# Editing an antibody against an anti-sigma factor antagonist

A protein surface that mixes charged side chains, hydrophobic patches and exposed backbone poses an awkward chemical problem. A binder must displace water from all of them, and every polar group it buries needs a new partner. The target here, an anti-sigma factor antagonist from Nocardiopsaceae, presents just such a surface.

Target sequence: MTSDISIRRENGVAVVTPVGEMDAVTSPALAEALDEVLSEGPEGVVVAFDKVGFCDSRCIGVLVAAFRQARDLGVGLVIAEPQQQVNRLFVIAGIDQVIPIMESVGKAVSSFAEAG

Starting antibody Fv: VH: EVQLVESGGGLVQPGGSLRLSCAASGFTVSKNIMNWVRQAPGKGLEWVGEIQQVLDNLTTHYAESVKGRFTISRDDSKNSLYLQMNSLKTEDTAVYYCARRVTRLEGLRSVNLGFDPWGQGTTVTVSS VL: DIVMTQTPLSLSVTPGQPASISCKSSQSGDEKNLIRQLNWVLQKPGQSPQRLIYEASNRLSGVPDRFSGSGSGTDFTLKISRVEAEDVGVYYCMQVGSTSTFGQGTKLEIK

Backbone model:
Amino acid sequence: MTSDISIRRENGVAVVTPVGEMDAVTSPALAEALDEVLSEGPEGVVVAFDKVGFCDSRCIGVLVAAFRQARDLGVGLVIAEPQQQVNRLFVIAGIDQVIPIMESVGKAVSSFAEAG
Amino acid sequence: EVQLVESGGGLVQPGGSLRLSCAASGFTVSKNIMNWVRQAPGKGLEWVGEIQQVLDNLTTHYAESVKGRFTISRDDSKNSLYLQMNSLKTEDTAVYYCARRVTRLEGLRSVNLGFDPWGQGTTVTVSS
Amino acid sequence: DIVMTQTPLSLSVTPGQPASISCKSSQSGDEKNLIRQLNWVLQKPGQSPQRLIYEASNRLSGVPDRFSGSGSGTDFTLKISRVEAEDVGVYYCMQVGSTSTFGQGTKLEIK
Repeated sequence: MTSDISIRRENGVAVVTPVGEMDAVTSPALAEALDEVLSEGPEGVVVAFDKVGFCDSRCIGVLVAAFRQARDLGVGLVIAEPQQQVNRLFVIAGIDQVIPIMESVGKAVSSFAEAG
Repeated sequence: EVQLVESGGGLVQPGGSLRLSCAASGFTVSKNIMNWVRQAPGKGLEWVGEIQQVLDNLTTHYAESVKGRFTISRDDSKNSLYLQMNSLKTEDTAVYYCARRVTRLEGLRSVNLGFDPWGQGTTVTVSS
Repeated sequence: DIVMTQTPLSLSVTPGQPASISCKSSQSGDEKNLIRQLNWVLQKPGQSPQRLIYEASNRLSGVPDRFSGSGSGTDFTLKISRVEAEDVGVYYCMQVGSTSTFGQGTKLEIK
């Protein structure tokens, strides 16, 4: 499965949208995209997971590392709209206790923009 | 009461090794970012390194002055933090503090509130 | 490694007079505003360090309002509007991140 990472920017908020399966082959591109947007000093980062069907330990590692980087910068990072099977993995791995998971990309973007 | 207590300091020869311990009470070490900071006699504070909380795959970061020689670890069953110091040099002589990095959630971001608590420190003397 | 440069390294102040301490980070100003990483810490004689200011300008609970922090980019200032005898000690700016760095410290003494 080939994955693609898109980035859009809205009111200083970066929205990073991986597509497909996030595994050892595809997760480095997600890491690079997240590092890029975080280096810009955004108002916040939203990782839109609505088009991600699979996320393994490498994918989780990328998300945790990006959250750590955001925390160190004082920038919020959230996961939005994970599919049910991926969200169950996040709960089992305890990701939901560390990284905020939101039901809506739009809500996340507006929450960051208002704080800004 | 939130507390950190360091121990294990002492006199050691250059090239030697020493292991410092930091016992925590009132909070869980594995759920927090923990740090070591040192202060040479008559000098300022110098950050030594950190260990991330449990979900961060035990990631550690170190100051360049100690990288490769010092290792931070923790024992969750004892709620304790450790600093293994190898290949010690005279410039490693200092009081060593452990400290917790404090964060608070404000909206969707974590606010960094600095280090609290600090321990009382344990003295390491490296002399020939 | 990032270097935090404090000036002055020593202050001698008459009680009731103001004091000002400057802190500059070597981190590139082009890419970062360091406000959210910048802390001020006081180490009183014979004590472990204690927190004063977080995110450049916010006083921690219990810190008197005569302490104020300001700054932007890579340049930051701690001000004490009226120095009191209990304020003696060494003040450090600190950049908190994946690696953390202290300034050299500024020793505050009473004349």

All structures and outcomes below are computed predictions, and real binding may differ. Numbering runs sequentially along each chain. Binder residues are labelled heavy or light, and all other numbered residues belong to the target. Each step edits the working design, meaning the best variant so far.

## Step 1: Light Asp30 to Pro

Light Asp30, in CDR-L1, has no lasting contact with the target. Changing it to Pro is predicted to favor binding, and the edit is carried forward. The proline rests against Gly41, while light Lys32 gains a salt bridge with Glu43 and light Asn33 meets Leu73. Proline may steady the loop, and removing a negative charge near an acidic stretch could also help.

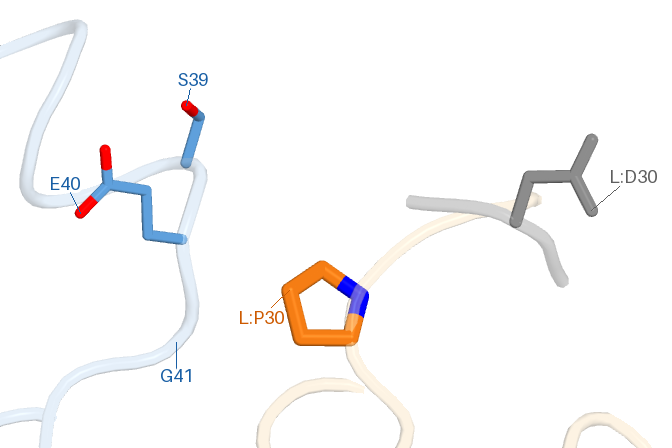
Light Asp30 to Pro, with the old side chain gray, the new one orange, and target Ser39, Glu40 and Gly41 blue. Here and below, any dashes link polar atoms that lie close in one sampled model; the description keeps to bonds found in a majority of the models.

## Step 2: Heavy Gln52 to Glu

Heavy Gln52, in CDR-H2, lies against Arg68 and hydrogen bonds to Arg71. Predicted binding improves with Glu, which joins the working design. The new carboxylate forms salt bridges with both arginines, and the backbone of heavy Gln53 gains a hydrogen bond to Arg68. Since Glu and Gln are nearly the same shape, charge is the likely reason.

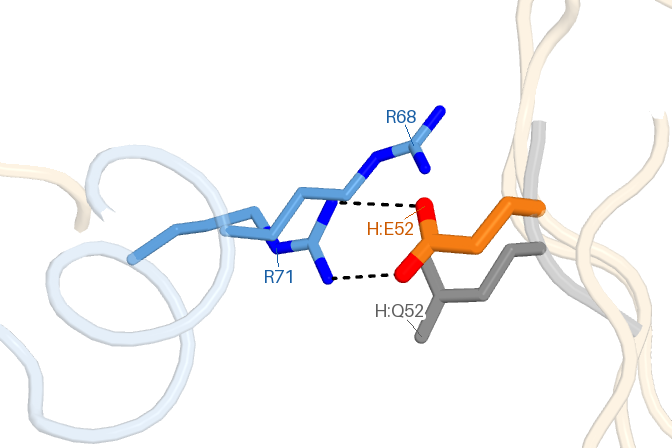
Heavy Gln52 to Glu beside target Arg68 and Arg71.

## Step 3: Heavy Arg109 to Asn

Heavy Arg109, in CDR-H3, touches Gly74 and Val75 and hydrogen bonds to the Gly74 backbone. If it becomes Asn, binding is expected to go down. Asn contacts Val75 and Phe112 and bonds to the Gly76 backbone, but both this position and light Arg36 lose their bonds to Gly74. The trade appears to be a poor one.

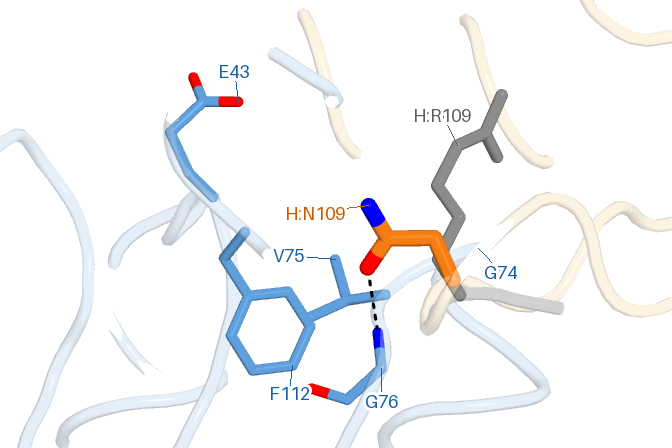
Heavy Arg109 to Asn near target Gly74, Val75, Gly76 and Phe112.

## Step 4: Heavy Arg109 to Phe

The same arginine, with its bond to Gly74, now gives way to Phe. This binder is predicted to underperform the working design by a wide margin. The ring reaches Val75, Gly76, Phe112 and Ala115 but cannot replace the hydrogen bond. Heavy Glu52 also loses its salt bridge with Arg68, suggesting that fitting the ring disturbs the wider interface.

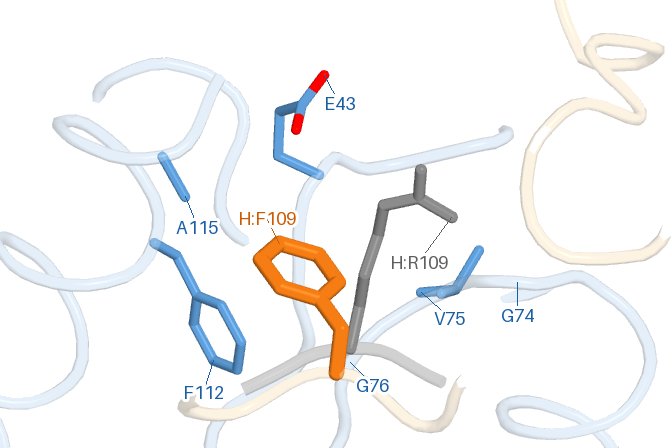
Heavy Arg109 to Phe near target Gly74, Val75, Gly76, Phe112 and Ala115.

## Step 5: Heavy Asn112 to Tyr

Heavy Asn112, in CDR-H3, hydrogen bonds to the Asp72 backbone. In the Tyr variant, the modelled interaction is weakened. Tyrosine finds no stable contact, and heavy Thr103 comes away from Arg71. The ring is probably too large for a spot that suits a short amide.

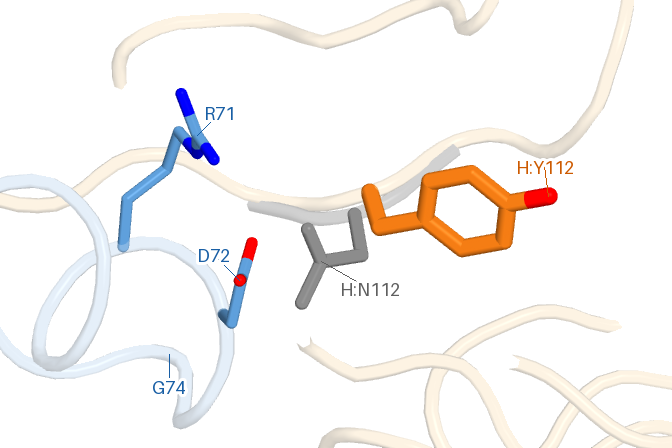
Heavy Asn112 to Tyr with target Arg71, Asp72 and Gly74.

## Step 6: Heavy Leu55 to Gln

Heavy Leu55, in CDR-H2, sits against Val64 and Val98. With Gln in its place, the binder's grip is expected to hold about level, so Leu stays. Gln keeps the Val98 contact and hydrogen bonds to Arg68, which may offset the lost packing against Val64.

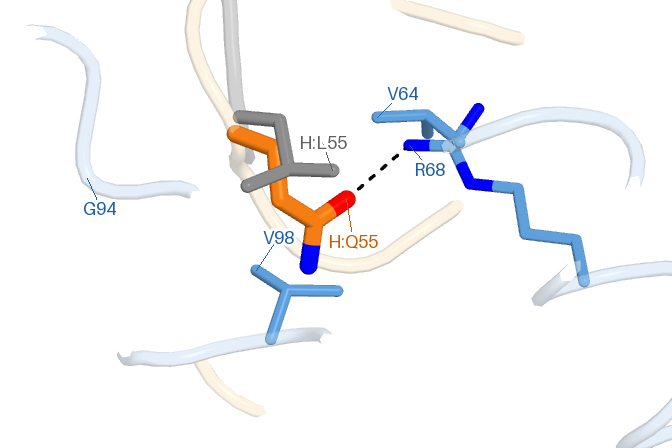
Heavy Leu55 to Gln among target Val64, Arg68, Gly94 and Val98.

## Step 7: Heavy Ile33 to Pro

Heavy Ile33, in CDR-H1, leans on Arg71. Changing it to Pro is predicted to disfavor binding. Proline only grazes the arginine, so the edit probably removes useful nonpolar support for that long side chain. It may also strain the binder's backbone.

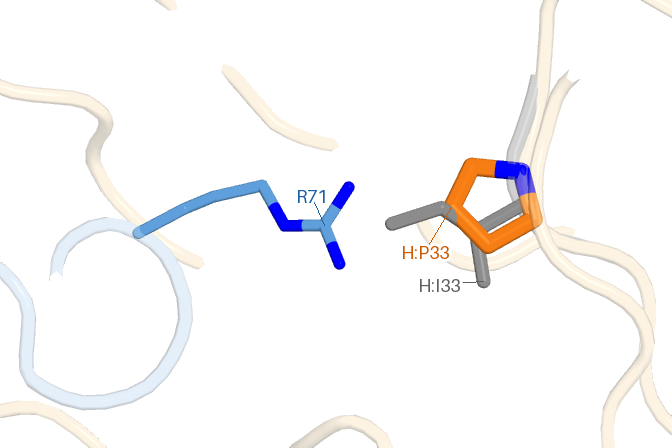
Heavy Ile33 to Pro beside target Arg71.

## Step 8: Light Lys32 to Ser

Light Lys32 touches Gly41, hydrogen bonds to its backbone and forms a salt bridge with Glu43. Predicted binding is impaired with Ser. Only a faint contact with Gly41 remains, most likely because serine has neither lysine's reach nor its charge.

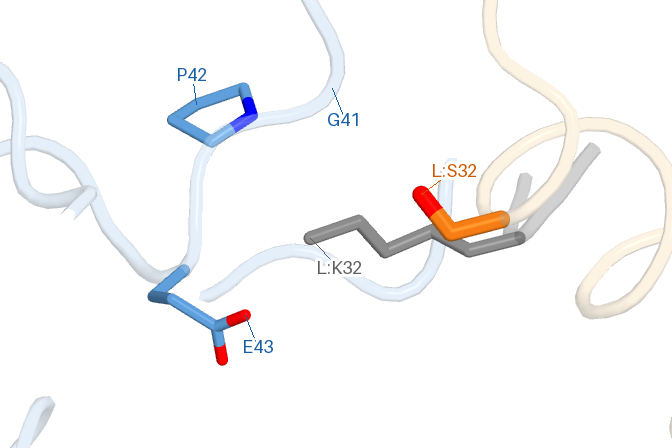
Light Lys32 to Ser with target Gly41, Pro42 and Glu43.

## Step 9: Light Asn33 to Phe

Light Asn33 contacts Leu73 and hydrogen bonds to its backbone. If it becomes Phe, binding is expected to stay roughly flat, and Asn is retained. The ring spreads over Leu38, Gly41, Leu73 and Val75. That added packing may simply balance the lost hydrogen bond and some lost CDR-H3 contacts.

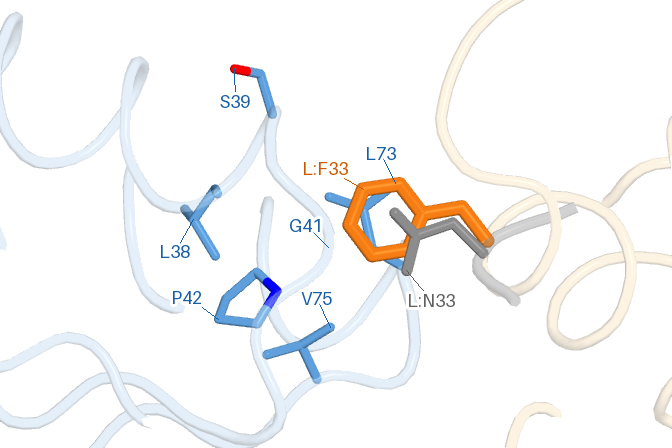
Light Asn33 to Phe among target Leu38, Gly41, Leu73 and Val75.

## Step 10: Heavy Leu55 to Ile

Heavy Leu55, still against Val64 and Val98, is swapped for its isomer. The Ile binder is predicted to underperform the working design. It keeps both contacts and adds Ile95, but heavy Gln53 loses its backbone bond to Arg68. Because Gln is tolerated here, the trouble may be isoleucine's branching next to the backbone.

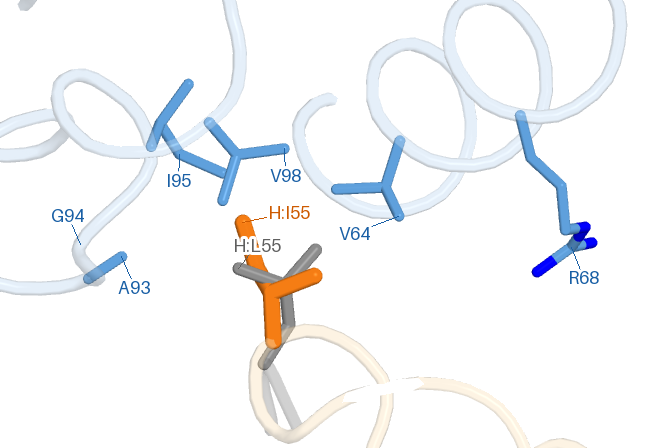
Heavy Leu55 to Ile among target Val64, Arg68, Ile95 and Val98.

## Step 11: Heavy Asp56 to Ser

Heavy Asp56 pairs with Arg68 and Arg71 in the starting design but has no consistent partner in the working design. In the Ser variant, the modelled interaction is preserved, and Asp stays. Serine merely brushes Ile60, Gly61 and Val64, so neither residue seems to contribute much in this setting.

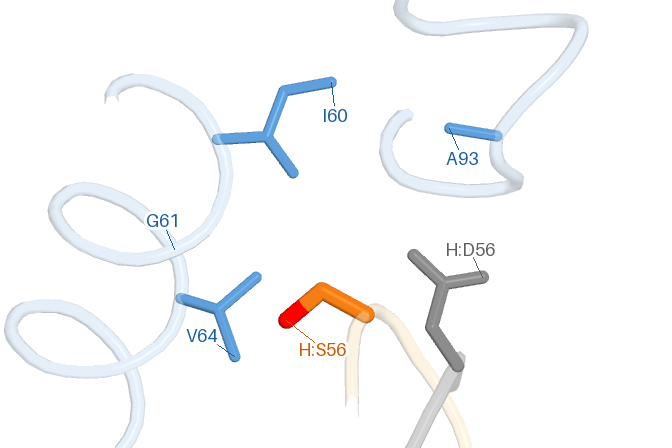
Heavy Asp56 to Ser near target Ile60, Gly61 and Val64.

## Step 12: Heavy Leu108 to Thr

Heavy Leu108, in CDR-H3, nestles against Val78, Met102 and Phe112. With Thr present, the binder's hold is expected to loosen. Threonine still meets Val78 and Phe112 but misses Met102. A shorter, more polar side chain probably covers this hydrophobic patch less well.

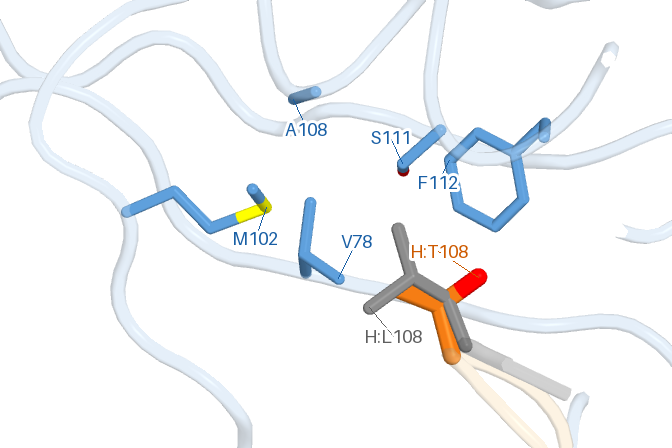
Heavy Leu108 to Thr with target Val78, Met102 and Phe112.

## Step 13: Light Val96 to Ile

Light Val96, in CDR-L3, makes only marginal contact with Asp72. Changing it to Ile has a neutral influence on predicted binding, and Val remains. Ile is just as peripheral, so its extra carbon apparently finds nothing useful to cover.

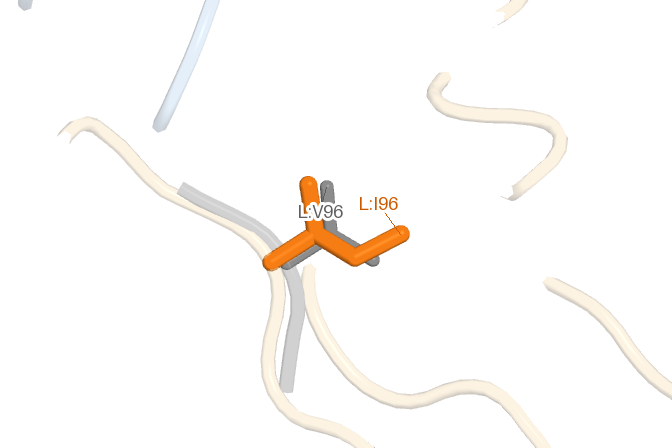
Light Val96 to Ile, with no target residue near enough to show.

## Step 14: Light Gly97 to Glu

Neighboring light Gly97 also skims Asp72. Predicted binding is impaired with Glu. The new side chain presses against Asp72, while heavy Gln53 and heavy Thr103 lose contacts with the target's arginines. Bringing two negative charges together is a plausible cause, as is the loss of glycine's flexibility.

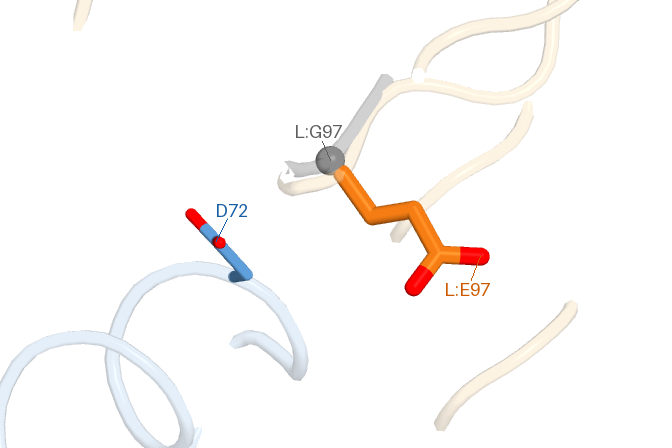
Light Gly97 to Glu beside target Asp72.

## Step 15: Heavy Glu52 to Ser

Heavy Glu52 forms salt bridges with Arg68 and Arg71. If it becomes Ser, binding is expected to go down. Serine engages neither arginine, and the backbone bond from heavy Gln53 disappears too. Together with step 2, this suggests that the position benefits from a negative charge on a side chain long enough to deliver it.

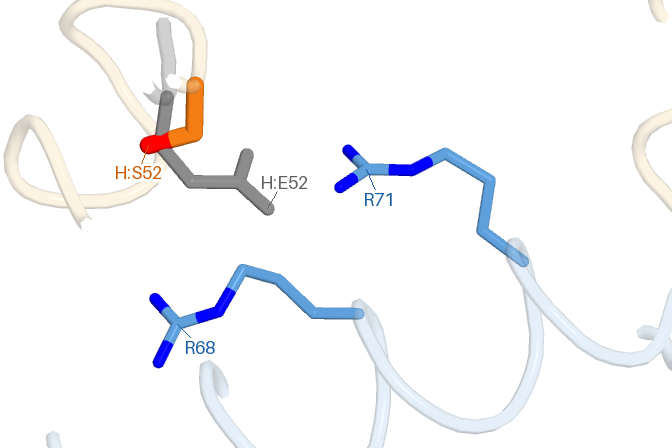
Heavy Glu52 to Ser with target Arg68 and Arg71.

## Step 16: Light Gly29 to Leu

Light Gly29, in CDR-L1, has no sustained contact with the target. The Leu binder is predicted to fall far short of the working design. It cannot be placed reliably on the target, so contacts cannot explain the result. One possibility is that the loop needs a backbone shape that glycine adopts more easily.

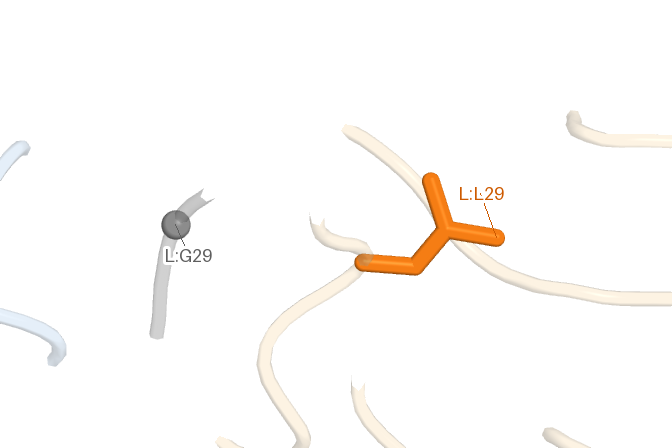
Light Gly29 to Leu, overlaid on the working design's pose, with no target residue near enough to show.

## Step 17: Heavy Asn57 to Phe

Heavy Asn57, in CDR-H2, likewise lacks a regular partner on the target. In the Phe variant, the modelled interaction is strengthened, and the edit is kept. The ring lies across Ile60, Gly61 and Val64, where glycine's lack of a side chain probably leaves room for a flat hydrophobic group on the helix. Nearby contacts shift too: heavy Val54 now meets Val64, Arg68 and Val98, while heavy Leu55 leaves Val64 and heavy Gln53 loses its bond to Arg68.

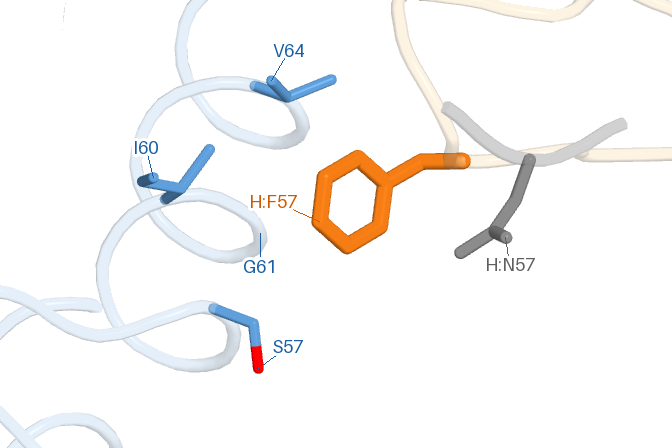
Heavy Asn57 to Phe with target Ser57, Ile60, Gly61 and Val64.

## The resulting design

The best design overall combines light Asp30 to Pro, heavy Gln52 to Glu and heavy Asn57 to Phe. Its predicted binding is far better than that of the start, and its interface is modelled with confidence.

Final sequence: VH: EVQLVESGGGLVQPGGSLRLSCAASGFTVSKNIMNWVRQAPGKGLEWVGEIEQVLDFLTTHYAESVKGRFTISRDDSKNSLYLQMNSLKTEDTAVYYCARRVTRLEGLRSVNLGFDPWGQGTTVTVSS VL: DIVMTQTPLSLSVTPGQPASISCKSSQSGPEKNLIRQLNWVLQKPGQSPQRLIYEASNRLSGVPDRFSGSGSGTDFTLKISRVEAEDVGVYYCMQVGSTSTFGQGTKLEIK

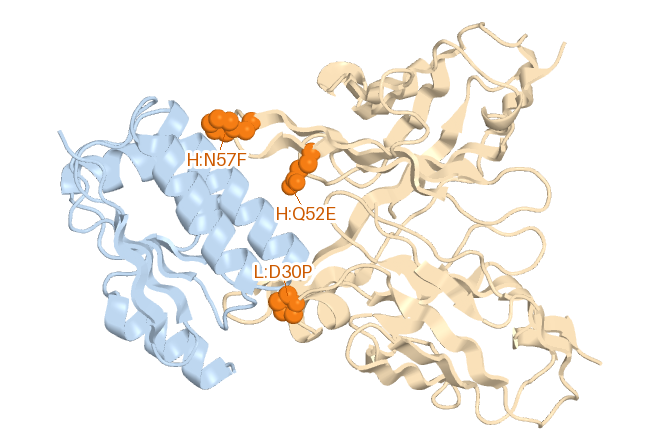
The final complex, with the target pale blue, the binder pale orange, and side chains that differ from the start as orange spheres.

## What this target wants from a binder

Around Arg68 and Arg71, the predictions favor a long acidic side chain, heavy Glu52, with nonpolar support from heavy Ile33. On the hydrophobic patches, they favor heavy Phe57 over Ile60, Gly61 and Val64, and heavy Leu108 against Val78 and Phe112. Along the target's loops and helix end, they prefer light Pro30 near Gly41, positively charged light Lys32 at Glu43, the long polar heavy Arg109 at Gly74, and the small amide of heavy Asn112 at the Asp72 backbone.

The predictions argue against an acid at light position 97 beside Asp72, Ile at heavy position 55, and bulk in place of light Gly29. They also disfavor aromatic rings at heavy positions 109 and 112. In this series, a ring improves predicted binding only where it covers nonpolar surface without replacing a side chain that hydrogen bonds to the target.